# Substitutions in a nanobody against a bacterial MoaD/ThiS family protein

The target, a MoaD/ThiS family protein: MKITVESLGLPTLSAVIGKRTEIALEAGTVADLVRHLTGRFGPKARQVLLDGDGNLDLTIQVMLNEEGFISRDELPRRLLKEGDHIRFMLLVGGG

The starting nanobody, numbered sequentially along its chain: QVQLQESGGGLVQAGGSLRLSCAASGRGFGDYNMGWFRQAPGKEREFVATISVSGYFKYYTDSVKGRFTISRDNAKNTVYLQMNSLKPDDTAVYYCAALKGLFGDFRSAKDYDYWGQGTQVTVSS

All structures and binding effects described here are computed predictions, not experimental findings.

## Step 1: Asn33Trp

Does Asn33Trp in CDR1 make the nanobody a stronger or weaker binder? Much weaker, by prediction. The binder's Asn33 only grazes target Arg35, and with tryptophan the model finds no reliable binding position. Since so little contact is at stake, the likely problem is that the large indole ring does not fit.

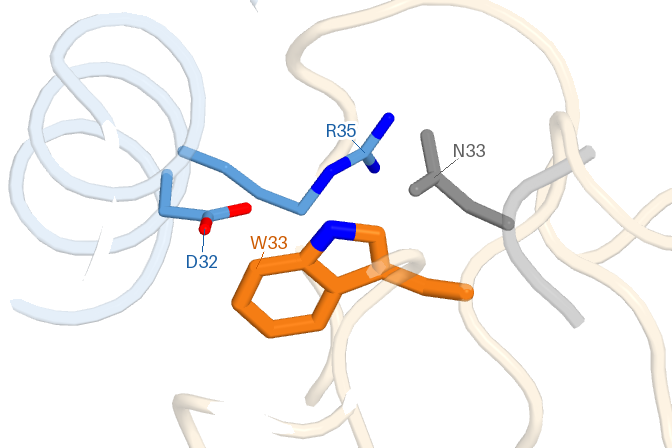
Asn33Trp beside target Asp32 and Arg35, with the old side chain in gray, the new one in orange and target residues in blue. The close-ups each come from a single predicted structure, whose polar contacts are dashed; the description keeps to bonds found in a majority of the models.

## Step 2: Phe103Met

Is Phe103Met in CDR3 affinity-enhancing, affinity-reducing or neutral? It is predicted to reduce affinity. The binder's Phe103 nestles against target Ala31, Val34, Leu50, Asn55 and Leu75, while its backbone hydrogen-bonds to target Arg46 and Gly54. The methionine variant cannot be placed with confidence. A flexible chain probably fills this largely hydrophobic pocket less well than a flat ring.

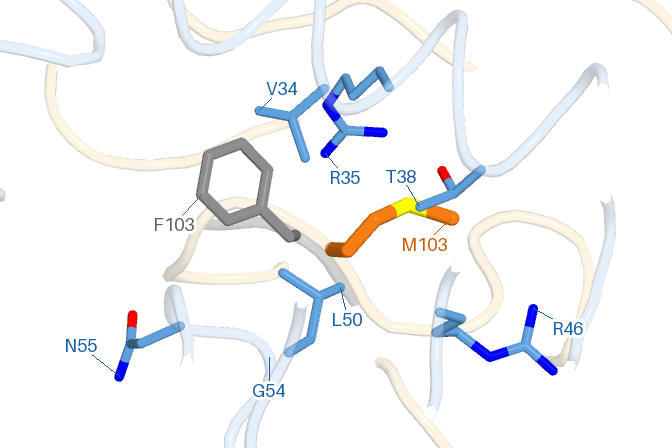
Phe103Met among target residues including Val34, Arg46, Leu50 and Asn55.

## Step 3: Gly101Ala

If only variants that improve binding are worth keeping, does Gly101Ala qualify? It does: predicted binding rises sharply, and this design becomes the baseline. In CDR3, Gly101 merely brushes target Asp53, Gly54 and Asn55, whereas alanine rests against Gly54. The added methyl group may improve the fit, or it may steady the loop by restricting backbone motion.

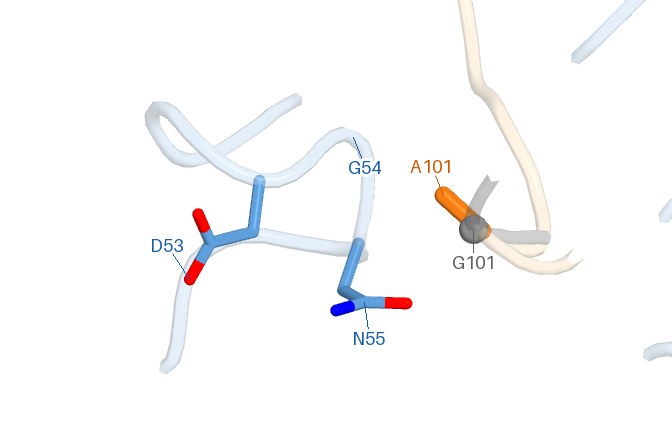
Gly101Ala beside target Asp53, Gly54 and Asn55.

## Step 4: Ser52Arg

In which direction does Ser52Arg push binding? Steeply downward, the model predicts. Ser52 in CDR2 hydrogen-bonds to Asp32 and lies against Arg35, both on a target helix. Arginine could in principle pair with that aspartate, but no dependable complex emerges. It is probably too long for a site that suits serine.

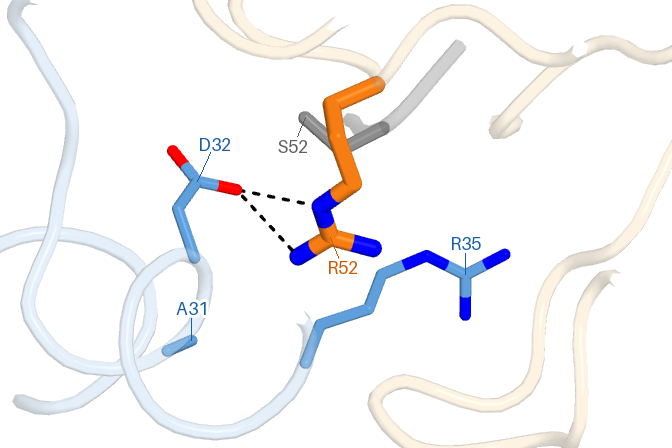
Ser52Arg with target Ala31, Asp32 and Arg35.

## Step 5: Phe57Val

Does Phe57Val enhance binding? No, it greatly reduces predicted binding. Phe57 in CDR2 lies across target Asp32, Arg35 and His36, and with valine the binder's placement becomes uncertain. A short, branched side chain presumably cannot cover the same stretch of helix.

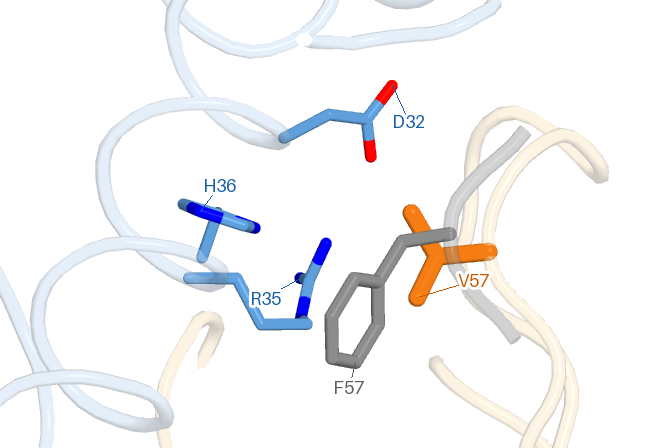
Phe57Val with target Asp32, Arg35 and His36.

## Step 6: Val53Arg

Would Val53Arg give a stronger or weaker binder? Stronger, by prediction, so it joins Ala101 in the baseline. Val53 in CDR2 makes only glancing contact with target Arg35, and arginine just skims target Arg35 and Pro76. These faint contacts do not explain the gain.

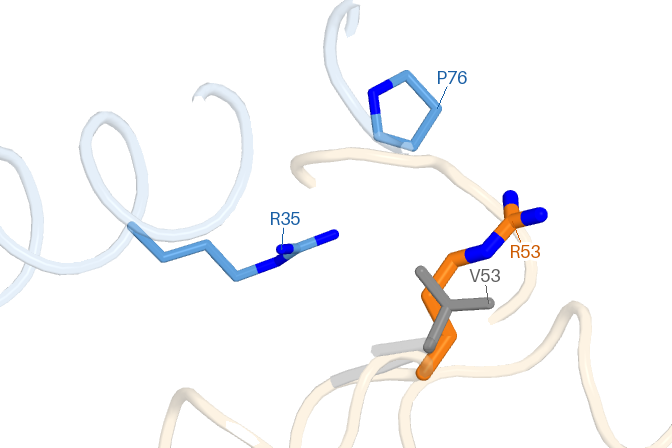
Val53Arg near target Arg35 and Pro76.

## Step 7: Phe103Trp

Does Phe103Trp count as enhancing, reducing or neutral for affinity? Strongly reducing, in the model. The binder's Phe103 occupies the pocket formed by target residues including Val34, Leu50 and Leu75, and tryptophan yields no trustworthy arrangement. Together with the methionine result, this suggests that the pocket selects for size and shape as well as hydrophobicity.

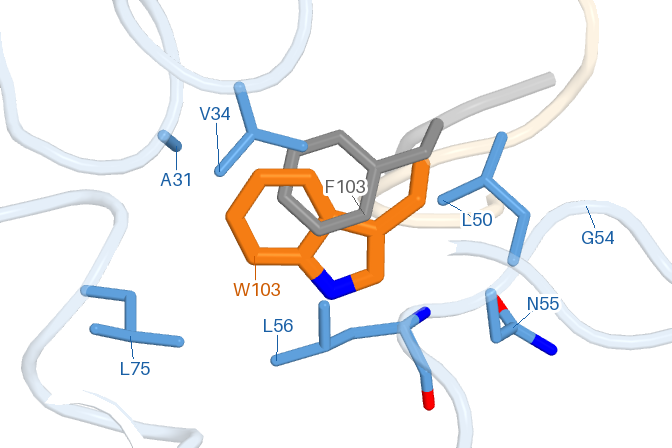
Phe103Trp among target residues including Ala31, Val34, Leu50 and Leu75.

## Step 8: Phe57Leu

With a budget only for improved binders, does Phe57Leu make the cut? It does not; predicted binding falls sharply. Leucine meets the same target residues as phenylalanine, Asp32, Arg35 and His36, and the binder's Leu102 gains contact with target Ala31. The contacts alone do not account for the loss, though a flat ring may lie against arginine and histidine better than a branched chain does.

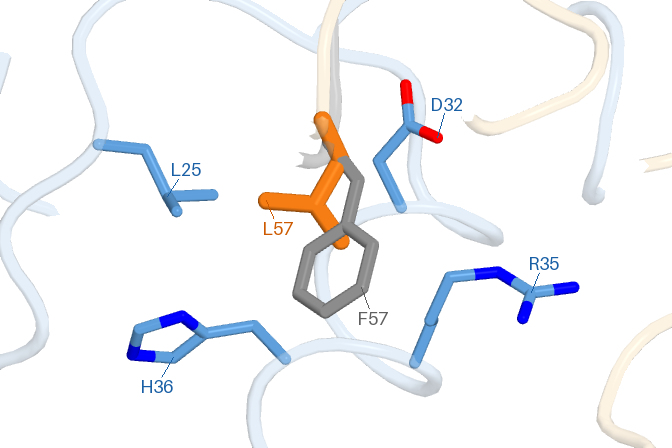
Phe57Leu with target Leu25, Asp32, Arg35 and His36.

## Step 9: Asn33Asp, Phe57Leu and Phe106Tyr

Which way do Asn33Asp, Phe57Leu and Phe106Tyr together move binding? Downward, by prediction. The binder's Asn33, which in this baseline hydrogen-bonds to target Arg35, gives way to an aspartate that forms a salt bridge with it. Tyr106 in CDR3 also settles against that arginine, and binder Leu57 keeps the ring's partners.

Elsewhere, binder Thr50 gains a hydrogen bond to target Arg35, but CDR3 loosens: Leu102, Asp105 and Arg107 lose contacts with target Arg35, Arg46 and Gly39, respectively. The loss is milder than with Phe57Leu alone, so one or both companions may partly compensate.

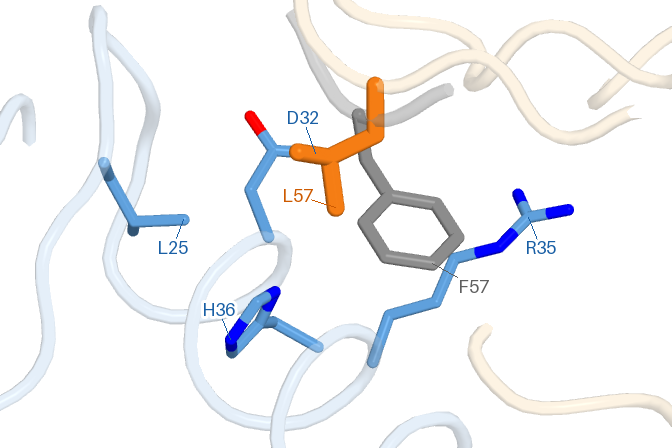
Phe57Leu, one of this step's substitutions, with target Asp32, Arg35 and His36.

## Step 10: Gly104Ala

Does Gly104Ala in CDR3 improve binding? No, computed binding is much weaker. Glycine lightly touches target Arg46 and Gly54, while alanine grazes only Gly54, and the binder's Arg107 loses its hydrogen bond to the backbone of target Gly39. The loop may need a backbone shape here that glycine adopts most easily.

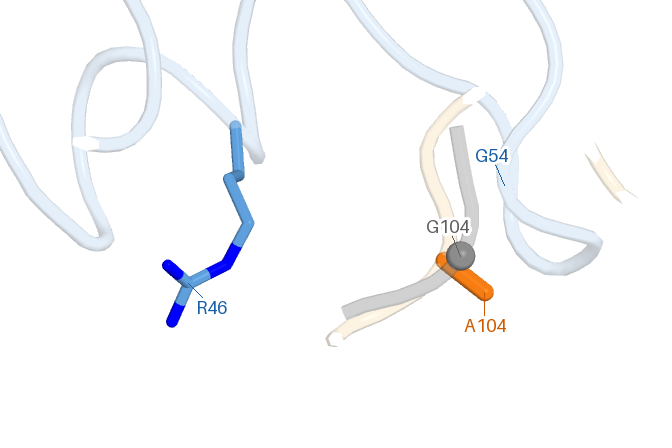
Gly104Ala beside target Arg46 and Gly54.

## Step 11: Asn33Ser

With Asn33Ser, is the binder stronger or weaker? It is predicted to be weaker. The shorter serine hardly reaches target Arg35, and asparagine's hydrogen bond disappears. Binder Asp105 and Arg107 also let go of target Arg46 and Gly39, although binder Leu102 picks up target Leu75. Position 33 seems to need a polar group with enough reach to engage the arginine.

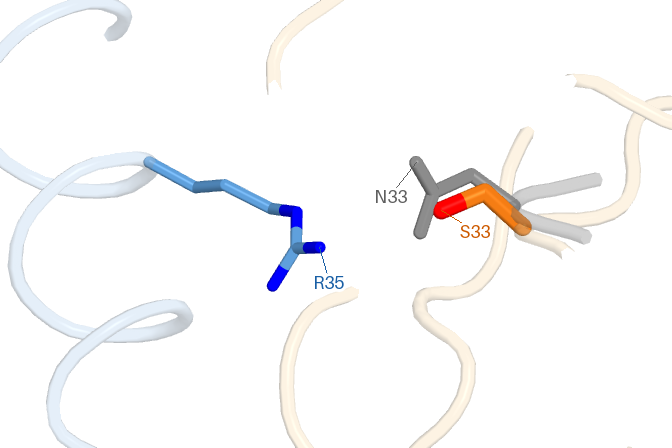
Asn33Ser beside target Arg35.

## Step 12: Phe57Leu, Gly104Ala and Asp111Ser

Is the combination of Phe57Leu, Gly104Ala and Asp111Ser affinity-enhancing, affinity-reducing or neutral? It greatly reduces predicted affinity. In CDR3, Ser111 gives up aspartate's light touch on target Arg46, and Phe103 loses its backbone hydrogen bond to that arginine and its contact with target Leu75. New hydrogen bonds from binder Thr50 and Tyr59 to target Arg35 and His36 do not rescue the design. The first two substitutions are each damaging alone, so the effect of Asp111Ser is unknown.

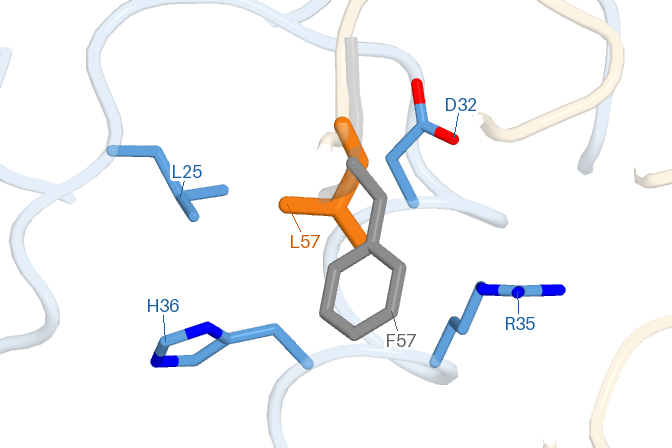
The Phe57Leu part of this combination, with target Asp32, Arg35 and His36.

## Step 13: Arg53Val, Phe57Trp and Ala101Gly

Does a variant carrying Arg53Val, Phe57Trp and Ala101Gly qualify as an improvement? It does not; modelled binding drops steeply. Binder Trp57 keeps phenylalanine's partners and adds a hydrogen bond to target His36, but binder Ser52 no longer rests on target Arg35. The restored Val53 has no lasting contact, and Gly101 only brushes the target. Because both earlier gains are undone at once, the loss cannot be pinned on tryptophan.

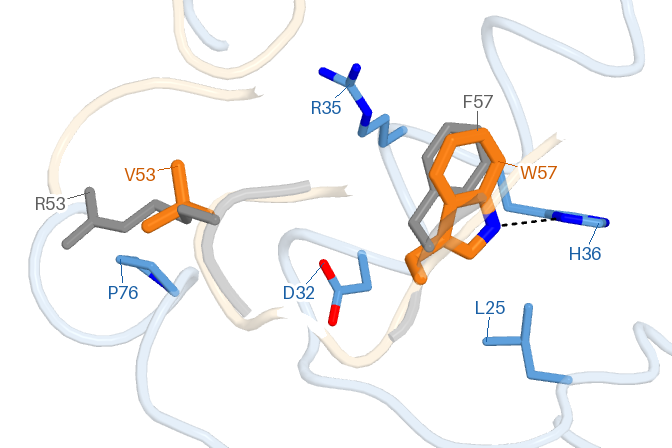
Phe57Trp and Arg53Val with target Asp32, Arg35, His36 and Pro76.

## Step 14: Ser52Gln

Where does Ser52Gln send binding? Far downward, according to the prediction. Glutamine can form hydrogen bonds, as serine does with target Asp32, yet the model settles on no clear complex. Since neutral glutamine and charged arginine both fare badly, length looks like the shared problem.

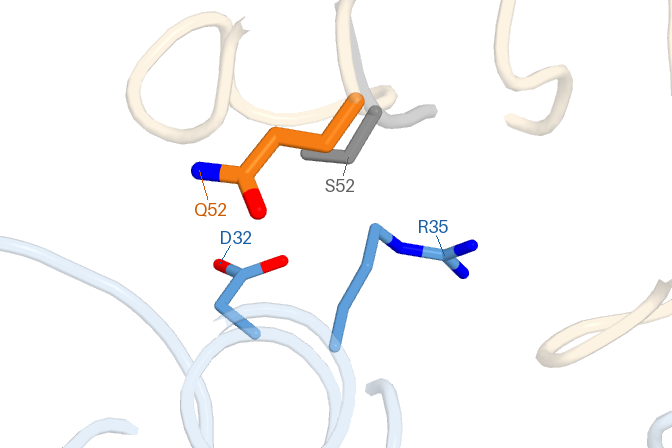
Ser52Gln with target Asp32 and Arg35.

## Step 15: Phe57Tyr

Does Phe57Tyr strengthen binding? No, it is expected to weaken it greatly. Tyrosine adds only a hydroxyl to the ring that covers target Asp32, Arg35 and His36, but the binder can no longer be positioned reliably. There may be no room or suitable partner for a polar group at the ring's tip.

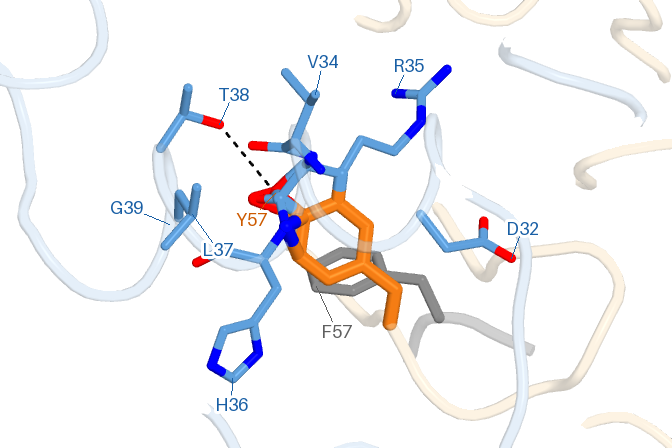
Phe57Tyr with target residues including Asp32, Arg35, His36 and Gly39.

## Step 16: Gly28Thr, Asn33Asp and Lys100Glu

Would Gly28Thr, Asn33Asp and Lys100Glu together make a stronger or weaker binder? Stronger, the model predicts, and all three enter the baseline. Binder Asp33 turns a hydrogen bond with target Arg35 into a salt bridge, and the backbone of binder Gly104 gains a hydrogen bond to target Arg46. The gain comes even though binder Arg53 now lies near the like charge of target Arg35.

Positions 28 in CDR1 and 100 in CDR3 make no persistent contact before or after. The salt bridge is a plausible cause, but no substitution is isolated here.

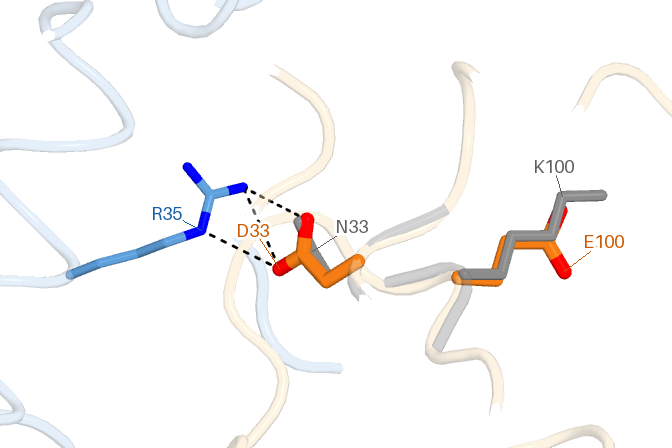
Asn33Asp and Lys100Glu, shown with target Arg35.

## Step 17: Ser52Tyr

Should Ser52Tyr be classed as enhancing, reducing or neutral? It strongly reduces computed affinity. Tyrosine still leans on target Arg35 but loses serine's hydrogen bond to target Asp32, and binder Phe57 comes away from target Arg35 and His36. The bulky ring probably pries this part of CDR2 off the helix.

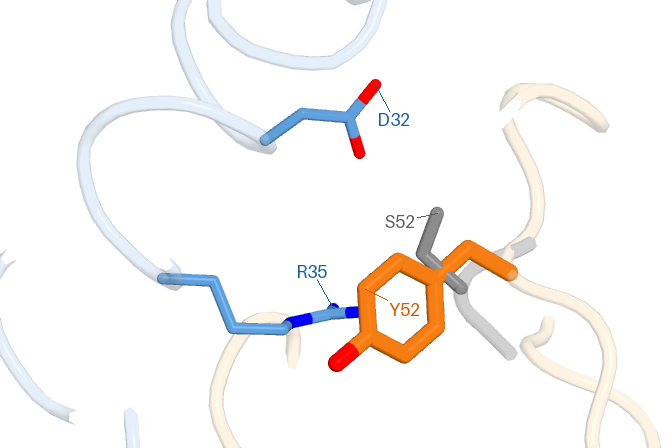
Ser52Tyr with target Asp32 and Arg35.

## Step 18: Asp33Ile

If better binding is the requirement, does Asp33Ile meet it? It does not; predicted binding goes far down. Isoleucine cannot form aspartate's salt bridge with target Arg35, and no convincing bound structure results. A nonpolar side chain is probably a poor neighbour for that charged group.

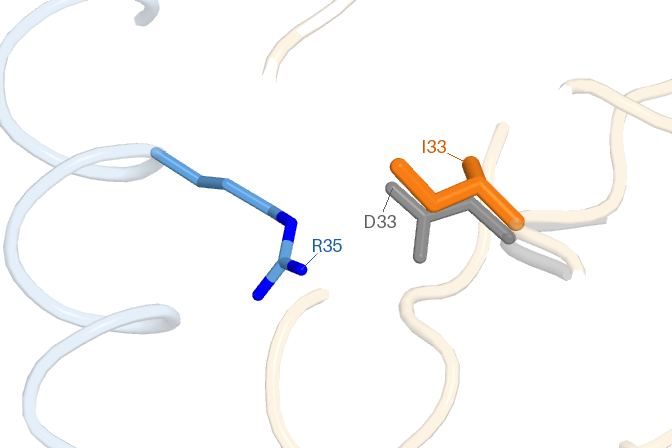
Asp33Ile beside target Arg35.

## Step 19: Gly104Ala

In which direction does Gly104Ala push binding from the current baseline? Sharply downward, by prediction. The backbone hydrogen bond from binder Gly104 to target Arg46 gives way to faint contacts with target Arg46 and Gly54. Binder Asp105 and Arg107 also lose their hold on target Arg46 and Gly39. As in step 10, the methyl group seems to disturb the neighbouring stretch of CDR3.

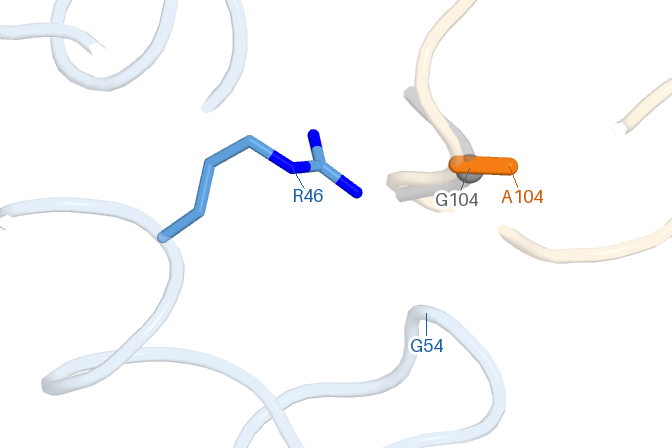
Gly104Ala with target Arg46 and Gly54.

## The resulting design

The best design is that of step 16. It carries Gly28Thr, Asn33Asp, Val53Arg, Lys100Glu and Gly101Ala, has a confidently modelled interface, and is predicted to bind far better than the starting nanobody.

Its sequence: QVQLQESGGGLVQAGGSLRLSCAASGRTFGDYDMGWFRQAPGKEREFVATISRSGYFKYYTDSVKGRFTISRDNAKNTVYLQMNSLKPDDTAVYYCAALEALFGDFRSAKDYDYWGQGTQVTVSS

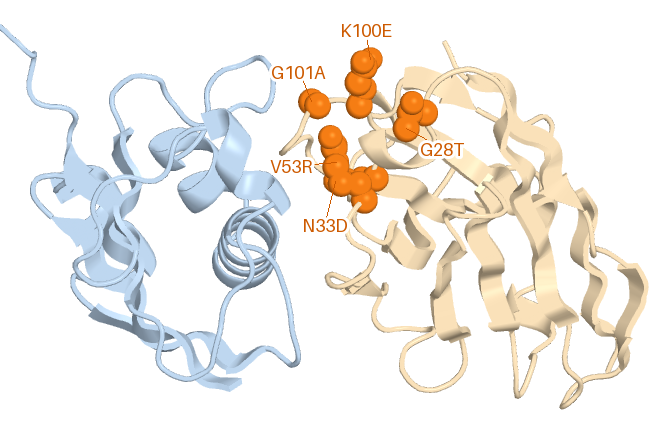
The whole final complex, with the target in pale blue, the binder in pale orange and side chains that differ from the start as orange spheres.

## What this target wants from a binder

The predictions favor a binder that grips both the target helix bearing Asp32, Arg35 and His36 and the adjacent hydrophobic pocket. At the helix, they favor small hydrogen-bonding side chains, binder Ser52 and Ser54, facing target Asp32, with phenylalanine at binder position 57. Binder position 33 does best with a compact polar partner for target Arg35, aspartate in the best design. Binder Tyr56 and Leu102 add packing, though they, like Ser54, are never varied.

At the pocket, the predictions favor binder Phe103 followed by Gly104, both offering backbone hydrogen bonds to target Arg46. Binder Ala101 and Arg53 each help as single substitutions despite having little direct contact.

The predictions argue against long or bulky side chains at binder position 52, hydrophobic or shorter ones at 33, and even conservative replacements for Phe57, Phe103 or Gly104.